The site on SUS1, a transcription and mRNA export factor from Dimargaritaceae, is a long, mostly helical surface where hydrophobic side chains lie among lysines, arginines and acidic residues. A binder has to cover the greasy parts while accommodating the charges beside them. Every structure here, and every gain, loss or tie, is a computed estimate rather than a measurement.

Target sequence: MSASNVGSEQLKAGLEQRLVESGEKERLQDLIRAKLVESGWKDQVKAQCREVIKEKGIANITVEELLQAVVPSARENVPDEVKAKVLSRLKGFLLTNLQDLEQQPTPPL

Starting design, a 68-residue minibinder: MRSRRRRKRRLKRLIRQVLRYAIYLALQIEARRRYPSNPIDGLIVYLFNDLMRGIDDDDDDDDWDEDD

A model of the two together, with the target as the first chain:
């Protein structure tokens, strides 16, 4: 039990570090930022949030209420191109790096 | 009293949480449709969550700048 949990946490941390070191994290972040700004999605979500907060009052609104009011529309409006590209890139990255990690005890390089 | 500054910080945090969660759910739903296998989906979501931690950094709009 603890060994599999430790392996899972170390695997996640290793993948995280490789995502940074390969430059893929920064590339994906740049892609997401650019596409969501260019599509107007980020501004639309901000405007929706401000409207809901104005109506209910910032002192009265909870995070959960705001999420329930805005997120269903916002998630539907995320451009399909962004979703497809991000998921494809993350899957490819994952399969490459899992394969590398699963080649444990490979011949010494 | 600095209630204006506190309201500004709270507003920024609320909007950031909405942005992150909306994108997270959109991708989680899409991942379920594209990759119904469980083990890969869990790692994809984990990496995506890490990816999103920095996506809203340093996005200074005029609305957040208060100069009374």
């Amino acid at each position: 039990m603890s060994a599999s949990n430790v392996g899972s946490e170390q695997l996640k941390a290793g993948l995280e570090q490789r995502l940074v070191e390969s430059g893929e994290k920064e590339r994906l972040q740049d892609l997401i930022r650019a596409k969501l700004v260019e599509s107007g999605w980020k501004d639309q979500v901000k405007a929706q949030c401000r409207e809901v907060i104005k109506e209910k009052g910032i002192a009265n609104i909870t995070v959960e209420e705001l999420l329930q009011a805005v997120v269903p529309s916002a998630r539907e409006n995320v451009p399909d191109e962004v979703k497809a590209k991000v998921l494809s890139r993350l899957k490819g990255f994952l399969l490459t790096n899992l394969q590398d990690l699963e080649q444990q005890p490979t011949p010494p390089l | 009293m600095r209630s204006r500054r506190r309201r500004k910080r709270r507003l920024k945090r609320l909007i950031r949480q909405v942005l992150r969660y909306a994108i997270y759910l959109a991708l989680q739903i899409e991942a379920r449709r594209r990759y119904p296998s469980n083990p890969i989906d869990g790692l994809i979501v984990y990496l995506f969550n890490d990816l999103m931690r920095g996506i809203d950094d340093d996005d200074d709009d005029d609305d957040w700048d208060e100069d009374d």

Each variant is made from the best design so far and compared with it. All changes are to the binder.

## Variant 1: R34Y

R34Y is predicted to underperform the starting design by a wide margin. In the binder's first helix, R34 rests against target A84, whereas tyrosine finds no lasting partner. A rigid ring may be unable to follow arginine's flexible reach, though this small contact hardly explains so large a drop.

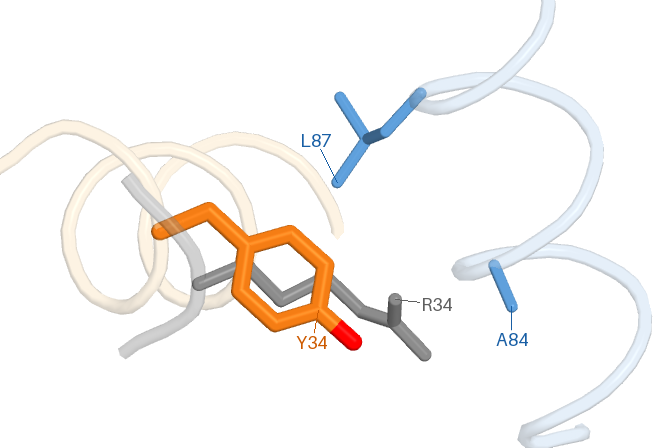
R34Y near target A84 and L87, with the old side chain gray, the new one orange and target residues blue. Only one of the repeated predictions is pictured each time, with dashes for its possible hydrogen bonds; only those that persist from model to model count as bonds in the text.

## Variant 2: I23Q

I23Q reduces predicted binding. Both side chains reach from the first helix to target L36 and W41, so the likely cost is a polar amide against a hydrophobic patch. Contacts also shift along the helix, with binder V18 losing target V70.

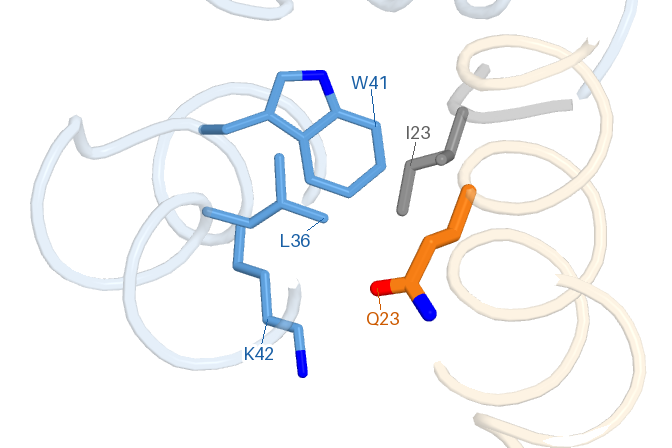
I23Q with target L36, W41 and K42, the old binder laid onto the new pose.

## Variant 3: D50T

With D50T, the modelled complex is tighter. In the second helix, D50 forms a salt bridge with target K25 but sits close to the like charge of E16. Threonine lies against both, reaches target L19 and makes a backbone hydrogen bond to K25. Relief of repulsion plausibly outweighs the lost salt bridge. D50T is carried forward.

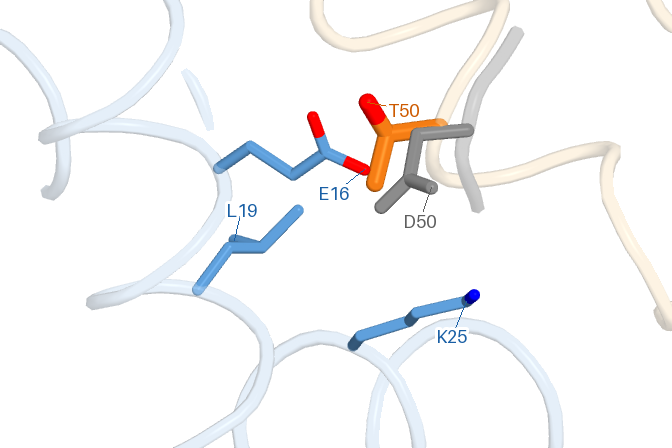
D50T with target E16, L19 and K25.

## Variant 4: E30N

E30N seems to hurt predicted binding badly. E30, in the first helix, leans on target K83 and L87; the shorter, neutral asparagine holds neither, and contacts rearrange further along the helix. Length probably matters, and negative charge near a lysine may too.

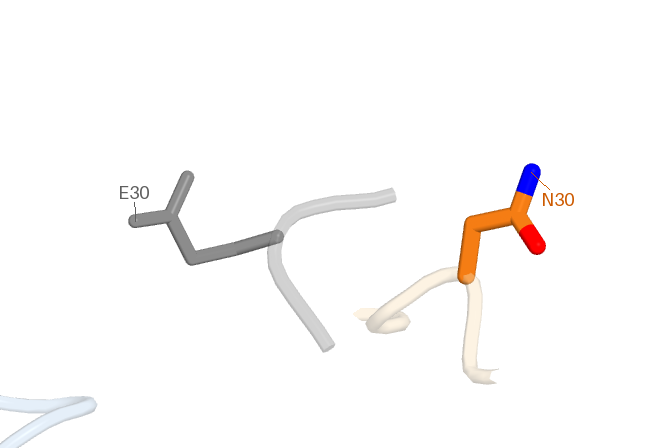
E30N, with the old binder laid onto the new pose and no target residue close enough to draw.

## Variant 5: L25A

In the model, L25A binds about as favorably as the best design so far. Alanine keeps this first-helix position in touch with target R75, although binder A31 loses target L87. Leucine's extra carbons appear to add little, and the change is not kept.

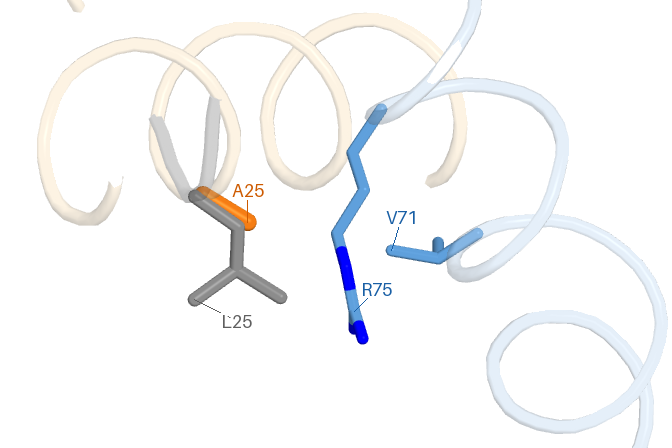
L25A with target V71 and R75.

## Variant 6: Y46W

Y46W falls behind the best design so far in predicted binding. Y46, in the second helix, lies against target K12 and E16 and hydrogen-bonds to E16. Tryptophan still touches both but loses the bond, which suggests that tyrosine's hydroxyl is useful.

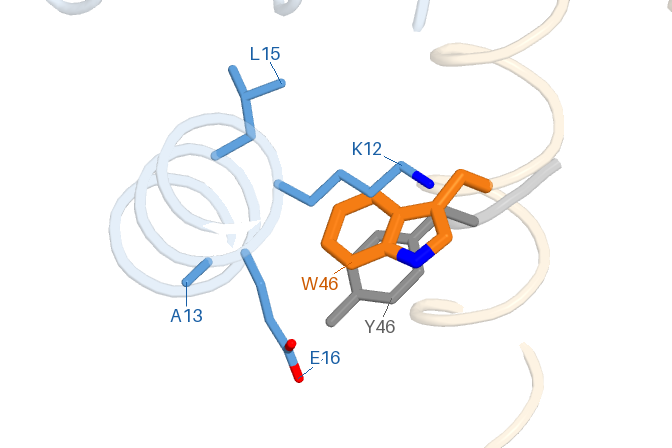
Y46W with target K12, A13, L15 and E16.

## Variant 7: L27F

L27F boosts predicted binding. From the first helix, leucine meets target K83 and V86; phenylalanine keeps these and adds V82 and L87. Nearby, binder I44 gains target K91 and L51 gains L90, while I23 and F48 give up contacts. The larger ring probably fills this hydrophobic space better. L27F is carried forward alongside D50T.

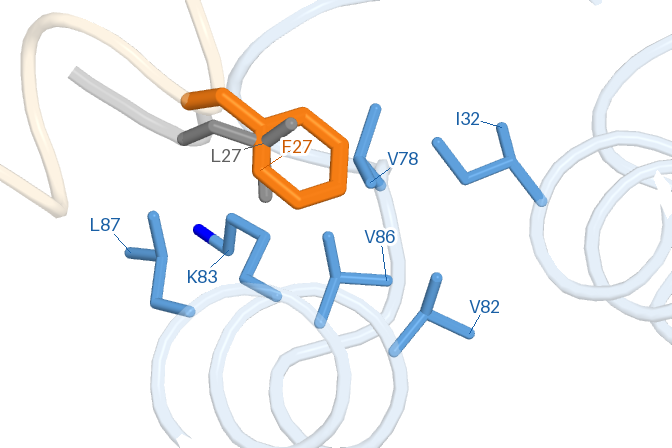
L27F with target I32, V78, V82, K83, V86 and L87.

## Variant 8: D62E

With D62E, the modelled complex is essentially no different. D62, in the third helix, only grazes target K46, and glutamate makes no persistent contact. The charge is conserved at a peripheral position, and D62 stays.

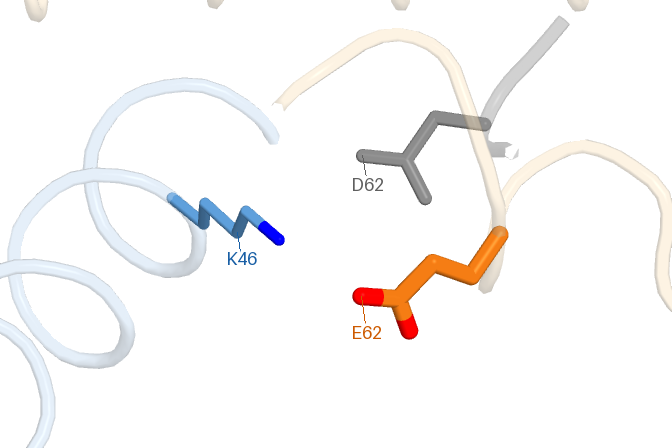
D62E with target K46.

## Variant 9: L43S

L43S appears to harm predicted binding. In the second helix, L43 spans target K12, L15 and L94, while serine retains only L94. A small polar side chain presumably leaves this patch poorly covered, even though binder L47 picks up target L19.

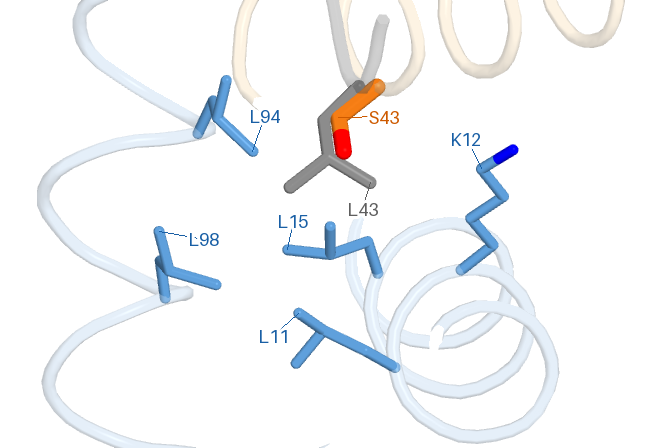
L43S with target L11, K12, L15, L94 and L98.

## Variant 10: Y21A

Y21A is computed to bind about as well as the best design so far. The first-helix tyrosine covers target L67 and V71, which alanine scarcely reaches. The contacts do not explain why the ring is dispensable. Y21 stays.

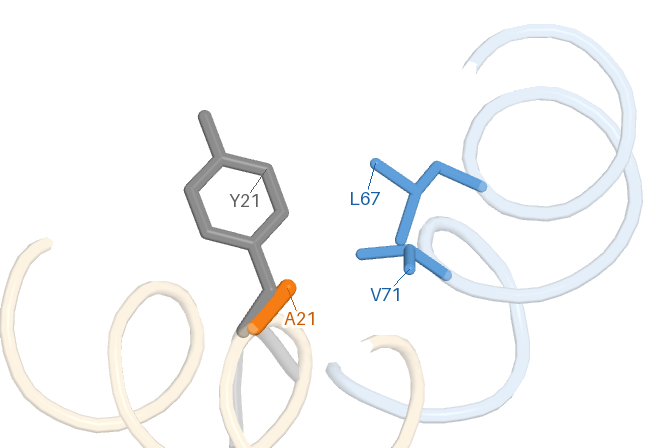
Y21A with target L67 and V71.

## Variant 11: Y46R

Y46R underperforms the best design so far in the prediction. Arginine replaces tyrosine's hydrogen bond to target E16 with salt bridges to E9 and E16, but brings positive charge close to K12. Binder R53 also loses its own bridge to E16. Together with Y46W, this suggests that a neutral, well-placed hydroxyl suits these mixed charges.

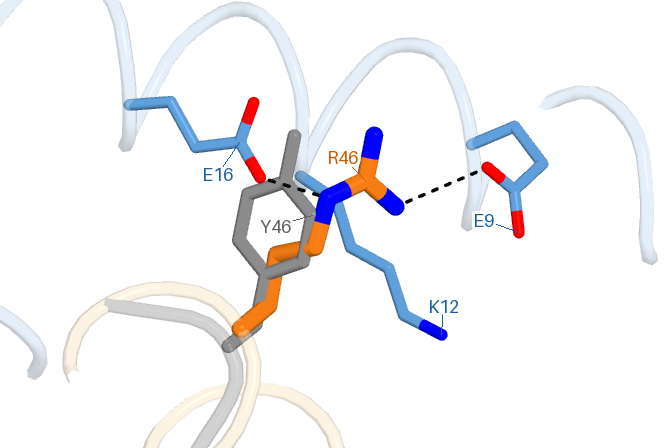
Y46R with target E9, K12 and E16.

## Variant 12: L11F

L11F leaves predicted binding much as it was. Early in the first helix, leucine just brushes target I53 and I58; phenylalanine settles against both and R50. Extra contact at this edge brings no clear benefit, so L11 stays.

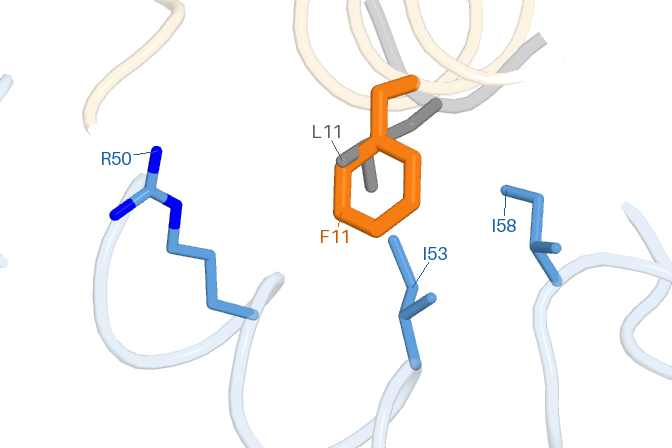
L11F with target R50, I53 and I58.

## Variant 13: I55L

Introducing I55L makes little difference to the modelled complex. Either isomer, in the loop after the second helix, nestles against target Q29, I32 and R33 and keeps a backbone hydrogen bond to R33. Branching seems unimportant, and I55 stays.

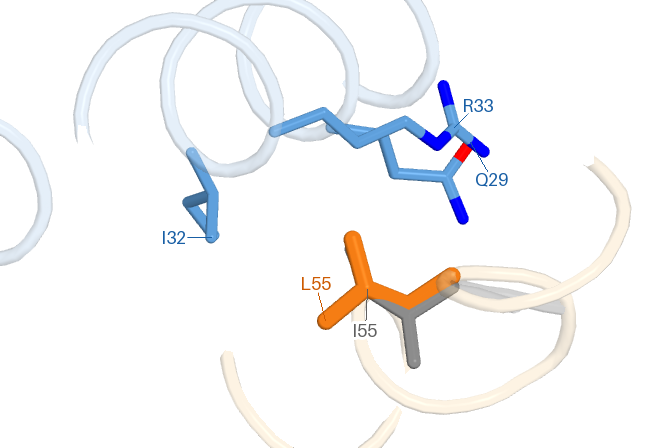
I55L with target Q29, I32 and R33.

## Variant 14: L14Y

L14Y seems not to matter for predicted binding. In the first helix, leucine touches target V63 and L66, while tyrosine keeps V63 and trades L66 for I61 and T62. Binder L11 gains contact and D58 loses its salt bridge to target R33. These shifts may cancel, and L14 stays.

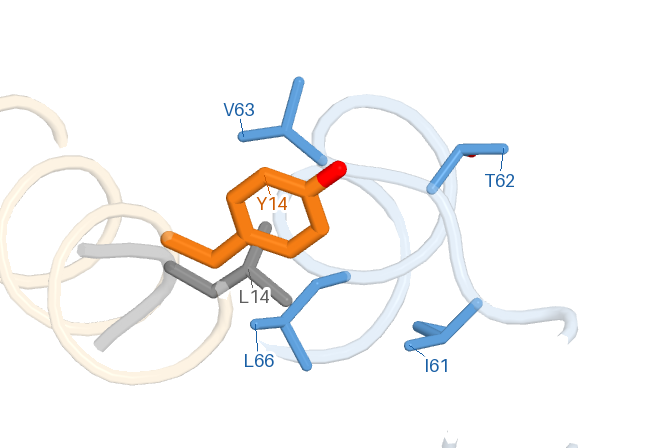
L14Y with target I61, T62, V63 and L66.

## Variant 15: F27Q

In the model, F27Q binds far less favorably than the best design so far. Phenylalanine sits among target V82, K83, V86 and L87; with glutamine, no reliable placement of the binder emerges, so its contacts cannot be read. The order of phenylalanine, leucine, then glutamine points to a need for hydrophobic bulk.

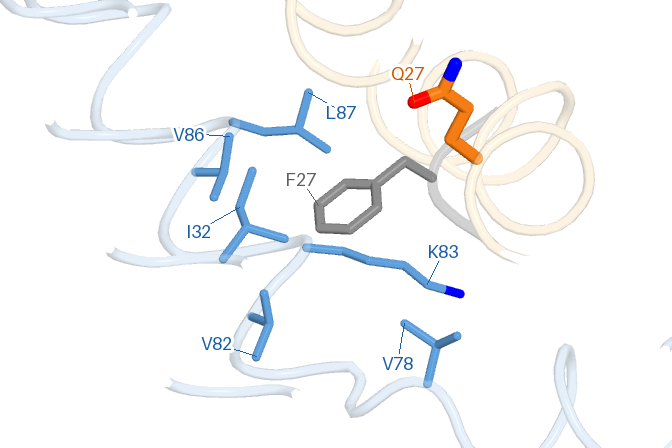
F27Q with target I32, V78, V82, K83, V86 and L87.

## Variant 16: T50I

T50I roughly matches the best design so far in predicted binding. Isoleucine keeps threonine's contacts with target E16, L19 and K25, without the backbone hydrogen bond. The earlier gain therefore probably comes from replacing aspartate with a neutral side chain that reaches L19, rather than from that bond. T50 stays.

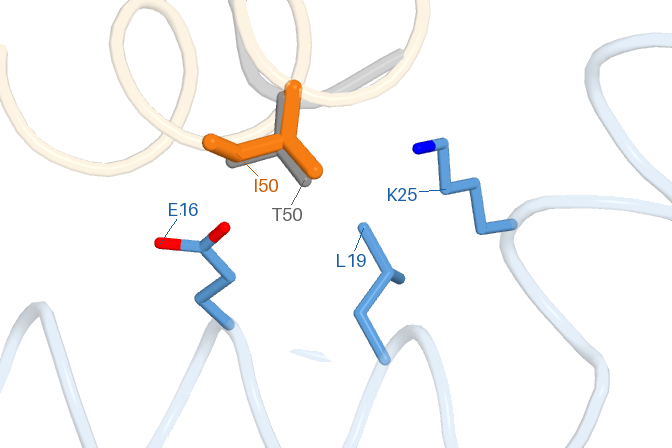
T50I with target E16, L19 and K25.

## Variant 17: A22Q

A22Q sharply reduces predicted binding. Midway along the first helix, A22 fits against target W41 and A74. Glutamine touches these and V70, while binder Y21 loses target V71. The longer polar side chain likely crowds a tight hydrophobic spot, though size and polarity are not separated here.

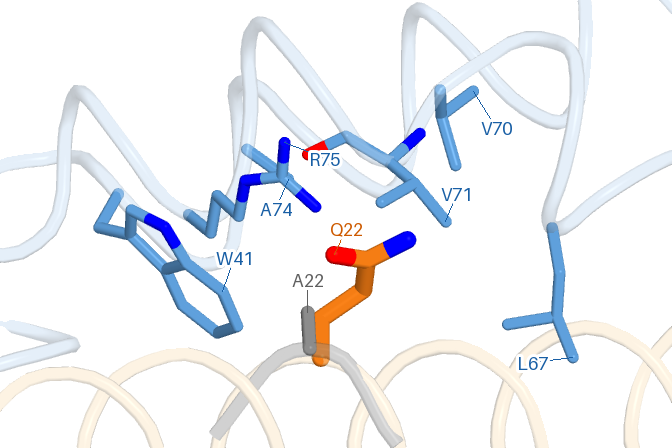
A22Q with target W41, L67, V70, V71, A74 and R75.

## Variant 18: L11T

With L11T, the modelled complex is about as tight as before. Threonine, like leucine, only skims target I53 and I58, while binder I15 gains target R50. As with L11F, the position looks tolerant, and L11 stays.

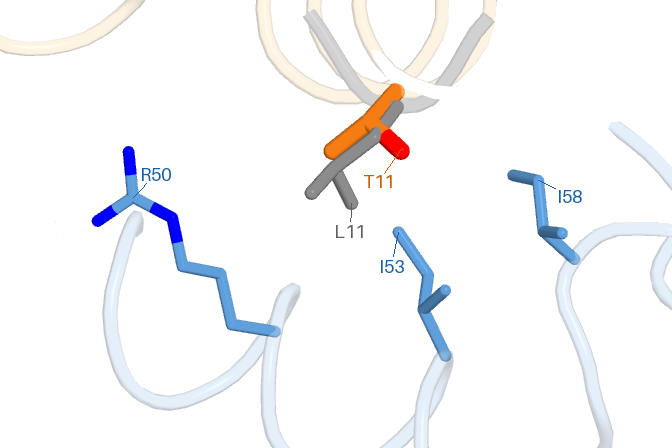
L11T with target R50, I53 and I58.

## The resulting design

The best design overall is variant 7, carrying D50T and L27F. It is predicted to bind far better than the start, with a confidently modelled interface.

Final sequence: MRSRRRRKRRLKRLIRQVLRYAIYLAFQIEARRRYPSNPIDGLIVYLFNTLMRGIDDDDDDDDWDEDD

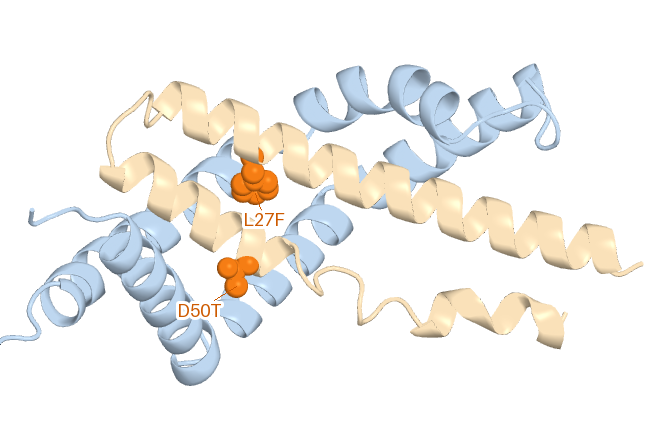
The whole final complex, with the target pale blue, the binder pale orange and the side chains changed from the start as orange spheres.

## What the target asks for

Along the binder's first helix, the predictions favor a small residue at 22 against target W41 and A74, a hydrophobic one at 23 against L36 and W41, and an aromatic ring at 27 among V82, V86 and L87. Glutamine is disfavored at each. The long, charged E30 and R34 also appear worth keeping.

On the second helix, they favor leucine at 43 over target L15 and L94, tyrosine at 46 bonded to E16, and neutral threonine or isoleucine at 50. Near the target's mixed charges, it appears best to avoid salt bridges that bring a like charge with them.

Binder positions 11, 14, 21, 25, 55 and 62 tolerate the single changes tried. The predictions favor matching size and polarity at the sensitive positions over adding contact at the edges.